# Side-chain substitutions in a minibinder against a sigma-70 family factor

The site on this Eubacteriales sigma-70 family RNA polymerase sigma factor posed a mixed chemical problem: aliphatic and aromatic side chains lay among charged groups and exposed loop backbone. A 65-residue, two-helix minibinder had to cover nonpolar surface while accommodating its polar neighbours. All structures and binding effects here were computed, not measured, and may be mistaken.

Target sequence: MNDPEIIELYWNKNTKAISASMDKYGSYCFTVANGILGDAQDSEECVNDTWLRAWNAIPPTRPTVLKVFFAKITRHLSFDRYKAKKSLKRGGGETMLVLEELAECIADESDVESQVGAKILGKSINRFVLSLSEREQNLFVRRYFFSEPIKSIADRYDTNENNVNVTLSRIRKRLRSHLSKEGYFDE

Starting binder: PNPKRIFEVREEFLEKGVEYIRKMLRLKREAPESELERLLRELERDAKRDFDALFELHIEAAFED

Co-folded model of the target and the binder:
Amino acid sequence: MNDPEIIELYWNKNTKAISASMDKYGSYCFTVANGILGDAQDSEECVNDTWLRAWNAIPPTRPTVLKVFFAKITRHLSFDRYKAKKSLKRGGGETMLVLEELAECIADESDVESQVGAKILGKSINRFVLSLSEREQNLFVRRYFFSEPIKSIADRYDTNENNVNVTLSRIRKRLRSHLSKEGYFDE
Amino acid sequence: PNPKRIFEVREEFLEKGVEYIRKMLRLKREAPESELERLLRELERDAKRDFDALFELHIEAAFED
């Protein structure tokens, strides 16, 4: 079924619009949702909700590119679901663990009265991250930006927790060396 | 994807991270022992709120049409 035919099903309030959308674009929208959510059940629910949102938007909308229209809806719903799941996590403590891990490589400053402001230090760390290999950047970003648990990172990159921990420890040592060379520490 | 925006969001994330690490270390050094756990939980709540907001901006920049 071509895209104009699917759009006319929505305009005519024909419920076959939903099955036609799923048949043609379900796998594509699932890939979009799963890229954000990383959970098959949540992704399937976002795909199903995509059709319901399209049902309420068409009419009066006439999408120029139906694939892009569905992807935009799926992306928005996936962001909302991801945010809702993160807001429901309590007492997990992963954020504090991440802060403590990074503190090991920047900890020689005694207080906020340091001559080096947080903005300048953050810029230096950001440039350091760019110097890492693609694999190292991915692990660092997953752990320290996304607060992802070590087990989850290991599963994502098809490795074990020891490999992830060793790699991150090595990156933290190099980060400390980088900051020392730039004069951020009294050693 | 918007690489320039991703880079800028990461810079802001790192700035906030440094600020929270310094606050954490100050609390561990100076806070009364009876209050330390409560104050660290408040710090964690505040950090998570700020990092979640920056994560949203990162995702938007990464999936820009």

Each step modified the baseline, the best design up to that point. Residues belong to the binder unless labelled as the target's.

## L25->A

L25, in helix 1, only grazed target A107. The L25->A variant was predicted to perform far worse than the baseline. It could not be placed reliably on the target, an effect that so slight a contact did not explain.

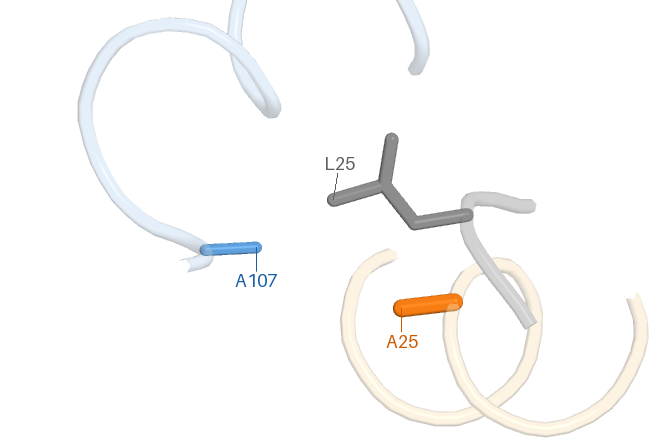
L25->A beside target A107, with the old side chain gray, the new one orange and the target blue. Dashes in these pictures mark polar contacts in a single prediction; some don't hold up in repeat predictions, and the text doesn't count them.

## F13->W and M24->K

In helix 1, F13 lay against target Y144 and F145, and M24 against target M96, L99 and E100. The computed outcome was a large loss of engagement. No dependable arrangement emerged; the larger ring may have fitted poorly, or lysine may have brought charge into a partly nonpolar patch.

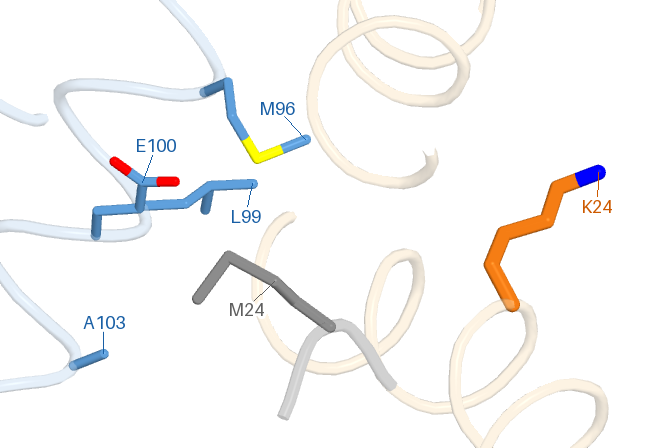
M24->K overlaid on the earlier pose, near target M96, L99 and E100.

## K48->S and F51->V

In helix 2, K48 brushed target K86 and T95, while F51 rested on target T95 and L99. Together, these substitutions tended to worsen predicted binding. The binder sat differently, with S48 hydrogen-bonded to target K86 and V51 against target F146. Losing the aromatic ring may have loosened the original packing.

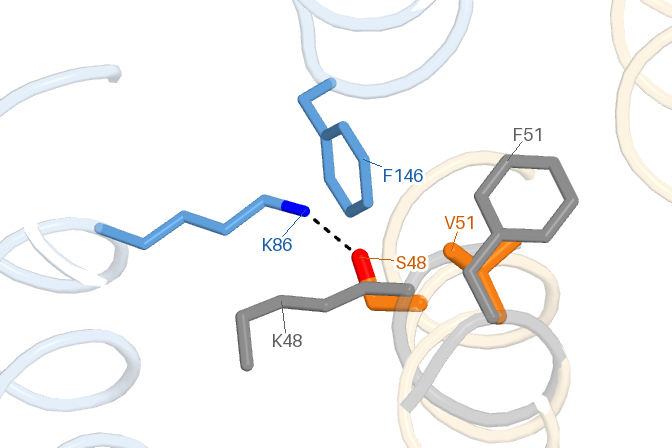
K48->S and F51->V near target K86 and F146, with the old binder overlaid on the new pose.

## K48->Q

K48, marginally in contact with target K86 and T95, was next replaced alone. K48->Q likely won on modelled binding and became the baseline. Q48 packed against target K86, and D52 gained a hydrogen bond to target Y82. Glutamine plausibly relieved repulsion between two lysines while retaining a long polar side chain.

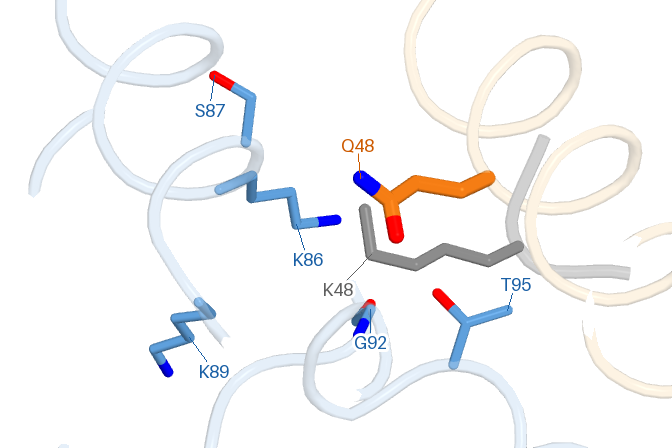
K48->Q near target K86 and T95.

## A47->Y and E56->M

In helix 2, A47 scarcely reached target T95 and L99, and E56 lay against target F79. The pair amounted to a large predicted downgrade. Y47 packed against target T95 and L99 and M56 retained target F79, but Y20 lost target L99. Tyrosine may have crowded its neighbours, although removing the carboxylate could also have mattered.

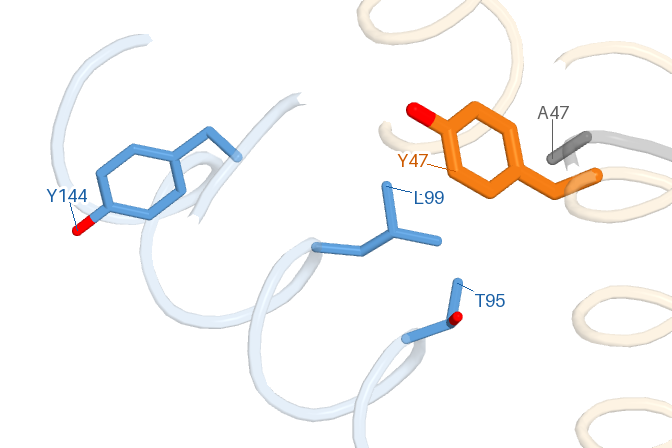
A47->Y with target T95, L99 and Y144.

## L14->H, E19->S and R22->W

Along helix 1, L14 contacted target G122, I125 and N126, E19 touched target A118, and R22 hydrogen-bonded to the backbone of target V116. With these substitutions, engagement was expected to be impaired. The binder shifted: H14 met target L130, W22 met target L121, and S19 had no stable partner. The lost backbone bond and the polar ring at position 14 were both possible causes.

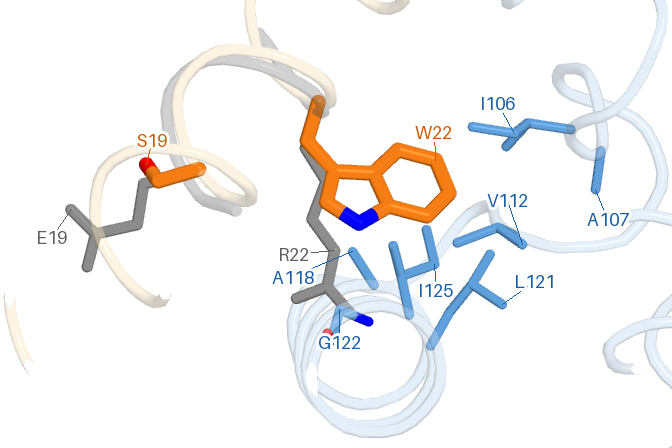
R22->W and E19->S near target A118 and L121, with the old binder overlaid on the new pose.

## E11->H, M24->K and E56->F

E11 lay against target K123 and N126, M24 against target M96, L99 and E100, and E56 against target F79. This variant performed far worse than the baseline in prediction, yielding no trustworthy complex. M24->K was again a suspect, but two acidic side chains had also disappeared.

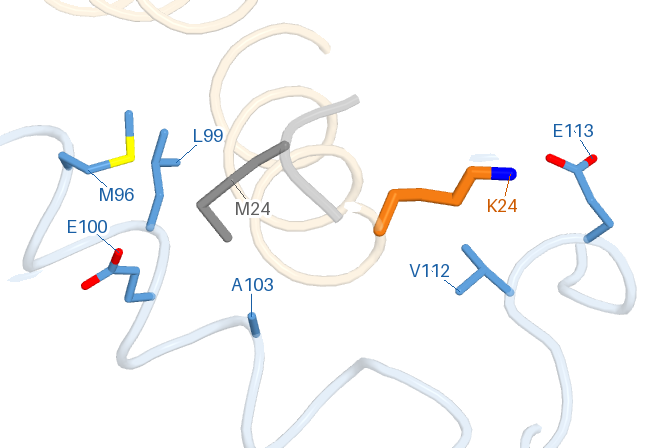
M24->K superimposed on the earlier pose, beside target M96, L99 and E100.

## I21->W and E44->Y

I21, in helix 1, nestled among target L99, L102, A103 and I106. E44, in helix 2, touched target G92, T95 and M96, hydrogen-bonding to the last one's backbone. The modelled outcome was a large loss. W21 kept most of its partners, whereas Y44 exchanged the backbone bond for one to target E100, and M24 lost target M96. Two bulky rings probably disturbed the local fit.

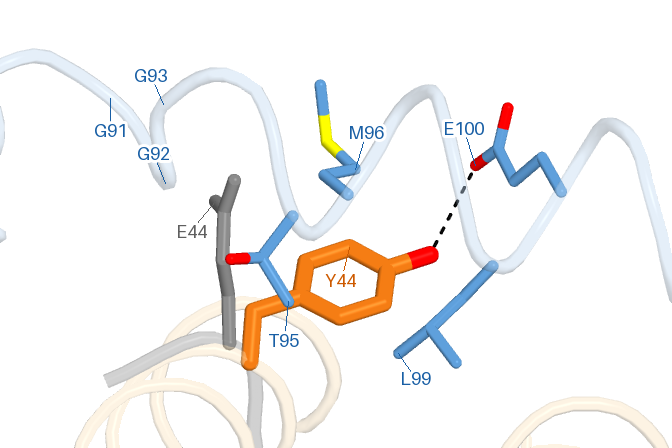
E44->Y near target M96, L99 and E100.

## I21->L and R29->F

I21 occupied the aliphatic patch around target L102, while R29, later in helix 1, touched target V112. These substitutions tended to worsen computed binding severely, leaving the binder's placement uncertain. Altered branching or the loss of arginine's charge could have been responsible.

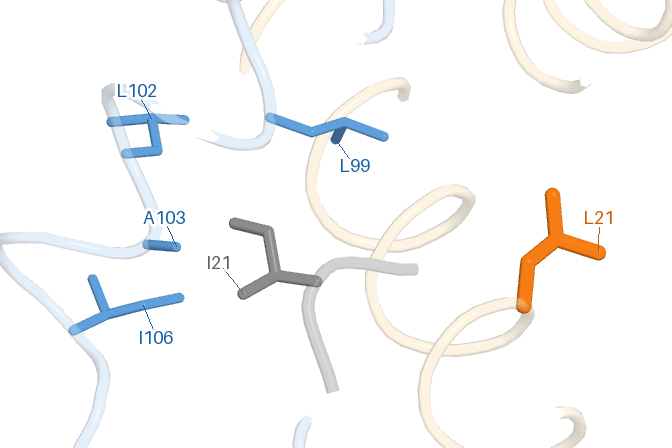
I21->L overlaid on the earlier pose, among target L99, L102, A103 and I106.

## L14->A, I21->V and K28->Y

L14 contacted target G122, I125 and N126, I21 met the patch around target L102, and K28 formed a salt bridge with target E100. Against the baseline, this combination likely lost heavily on predicted binding. No reliable complex resulted. Tyrosine could not preserve the salt bridge, but its effect was inseparable from the two truncations.

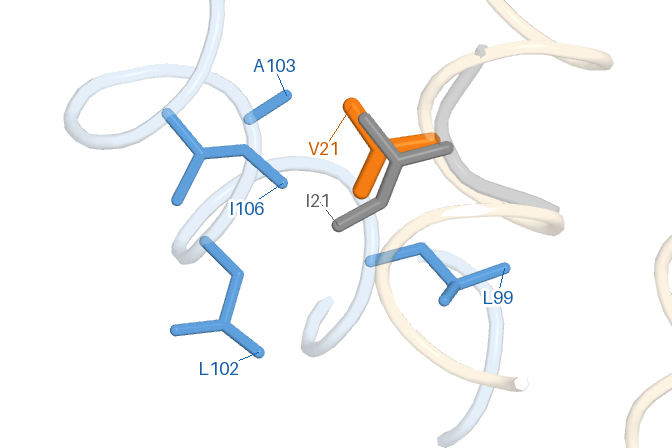
I21->V overlaid on the earlier pose, among target L99, L102, A103 and I106.

## F7->H, I21->K and F63->R

F7, early in helix 1, lay on target N126 and L130; I21 on the patch around target L102; and F63, late in helix 2, on target Y28, T31 and V32. The set was a severe computed downgrade, without a credible bound arrangement. Making three nonpolar contact residues polar or charged probably made them costly to bury.

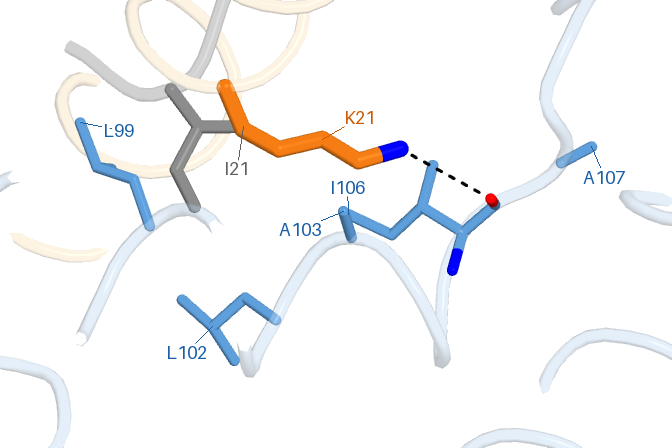
I21->K with target L99, L102, A103 and I106.

## V18->I, L25->R and D65->R

V18, in helix 1, contacted target A118 and L121. L25 grazed target A107, and the terminal D65 skimmed target Y28, K67 and V68. With these substitutions, engagement was predicted to be enhanced, and all three were carried forward.

I18 kept the same partners, and R65 had no persistent contact. R25 hydrogen-bonded to the backbone of target A103, I106 and A107, and both R25 and R29 formed salt bridges with target D108. This polar network seemed the likeliest explanation, although it was not tested alone.

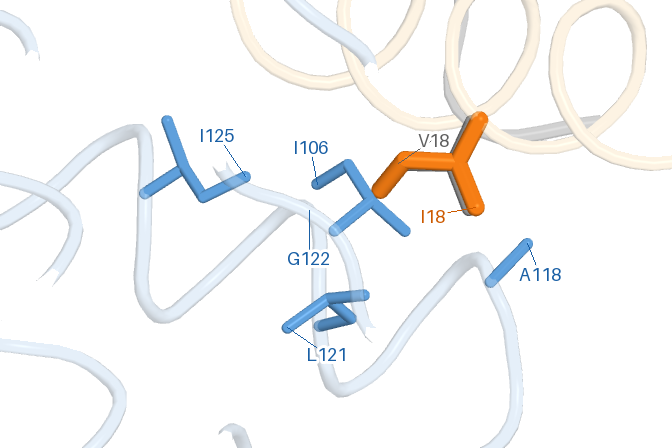
V18->I near target A118 and L121.

## I18->V

I18, resting on target A118 and L121, was returned to valine. The variant was predicted to perform on par with the baseline, which kept I18. V18 touched the same residues, suggesting that the extra carbon had contributed little to the preceding gain.

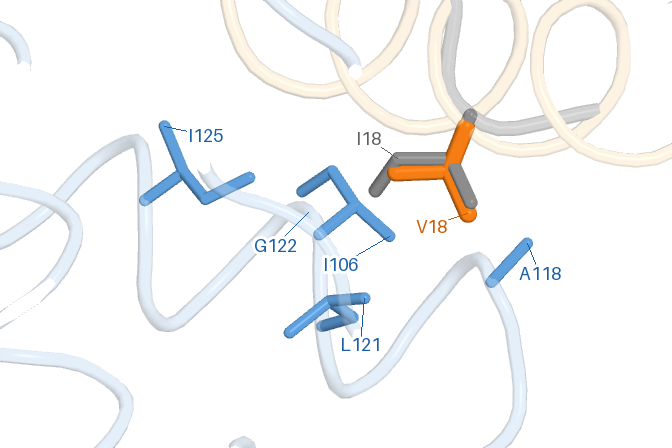
I18->V near target A118 and L121.

## I21->V

I21, now touching target L99, L102 and A103, was shortened alone. The computed outcome was essentially no change, and I21 stayed. V21 retained those partners and added target I106. A smaller β-branched residue apparently sufficed, at least in this background.

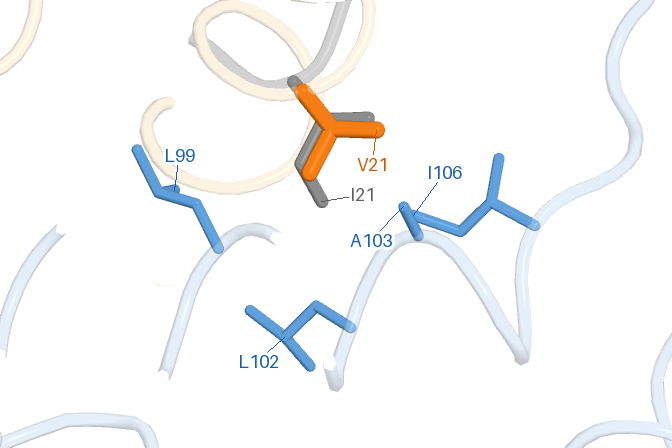
I21->V among target L99, L102, A103 and I106.

## R10->G

R10, in helix 1, hydrogen-bonded to target Q137 and lay against target F145. R10->G tended to worsen predicted binding greatly. G10 only brushed target N126 and F145, the binder shifted, and Y20 and I21 lost target L99. Glycine probably removed an anchor and may also have destabilized the helix.

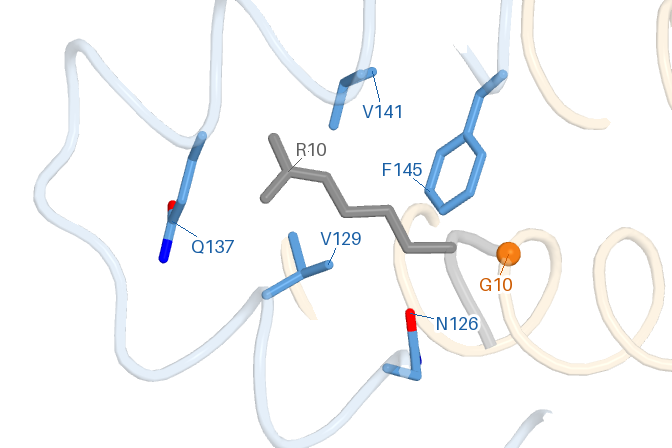
R10->G with target N126, Q137 and F145.

## I21->F, M24->K and F55->K

I21 contacted target L99, L102 and A103, and M24 met target M96 and E100. F55, in helix 2, sat among target I36, F79, Y82 and F146. The variant likely lost by a wide margin on modelled binding, and no placement was convincing. Lysine seemed ill suited to the aromatic cluster, though either accompanying substitution could have contributed.

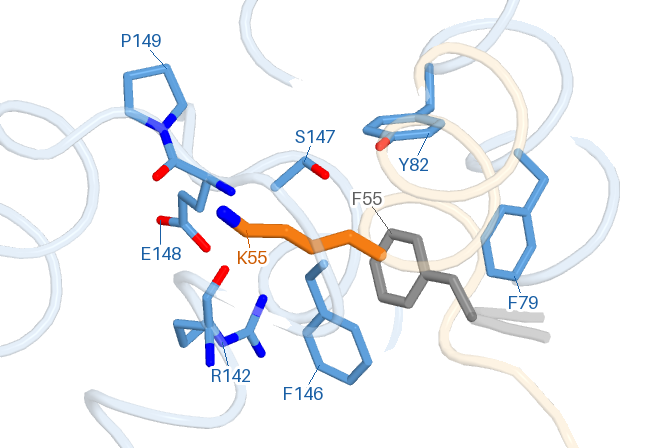
F55->K overlaid on the earlier pose, near target F79, Y82 and F146.

## F63->E

F63 covered target Y28, T31 and V32, and its backbone hydrogen-bonded to target Y28. F63->E represented a large downgrade in predicted binding. E63 retained target V32 and formed a salt bridge with target R75, while the distant R10 lost its bond to target Q137. The ion pair apparently could not replace aromatic packing.

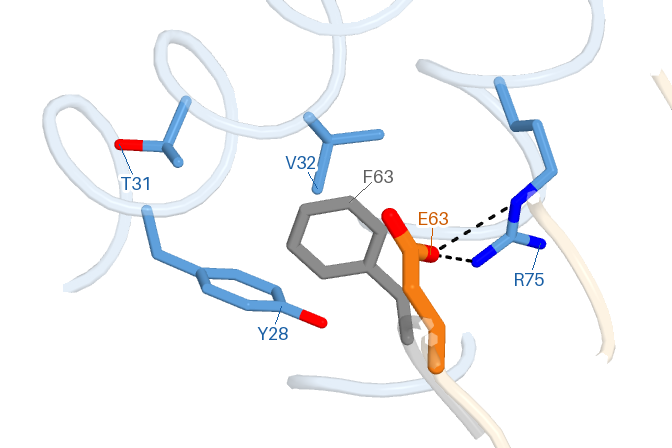
F63->E with target Y28, T31, V32 and R75.

## L14->A and R65->E

L14 contacted target G122, I125, N126 and F145, whereas R65 had no steady partner. With both substitutions, engagement was expected to be enhanced, and the variant became the baseline. A14 kept those contacts except target N126, and E65 grazed target V68. R10 gained target V141, and I18 gained target I125. Alanine may have let helix 1 settle closer, but the terminal charge reversal could also have helped.

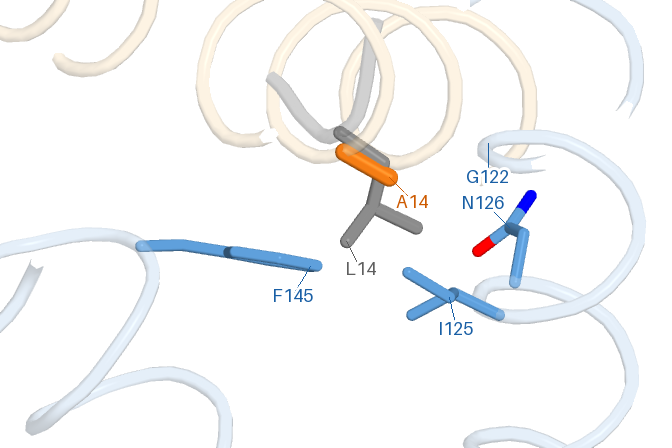
L14->A near target G122, I125, N126 and F145.

## The design with L14->A, V18->I, L25->R, K48->Q and D65->E

This last baseline was the best overall. It had a confidently modelled interface and was predicted to bind far better than the start.

Final binder: PNPKRIFEVREEFAEKGIEYIRKMRRLKREAPESELERLLRELERDAQRDFDALFELHIEAAFEE

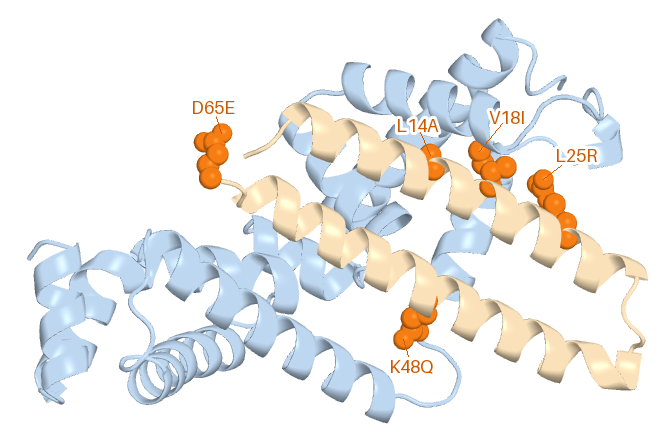
The final complex, with the target pale blue, the binder pale orange and side chains differing from the start as orange spheres.

The predictions favored nonpolar packing along both helices, bordered by polar anchors. On helix 1, isoleucine or valine suited position 18, against target A118 and L121, and position 21, against target L99, L102 and A103. Alanine sufficed at position 14. The favored polar residues were R10 at target Q137, R22 and R25 at exposed target backbone, and K28 and R29 opposite target E100 and D108.

On helix 2, the predictions favored phenylalanine at positions 51, 55 and 63, E44 against the backbone of target M96, and neutral Q48 with acidic D52 beside target K86.

Single substitutions argued most clearly against truncating position 10 or 25 and against making position 63 acidic. Lysine at 21, 24 or 55 and bulky rings at 21, 44 or 47 also appeared unfavorable for predicted binding, although that evidence came only from combined substitutions.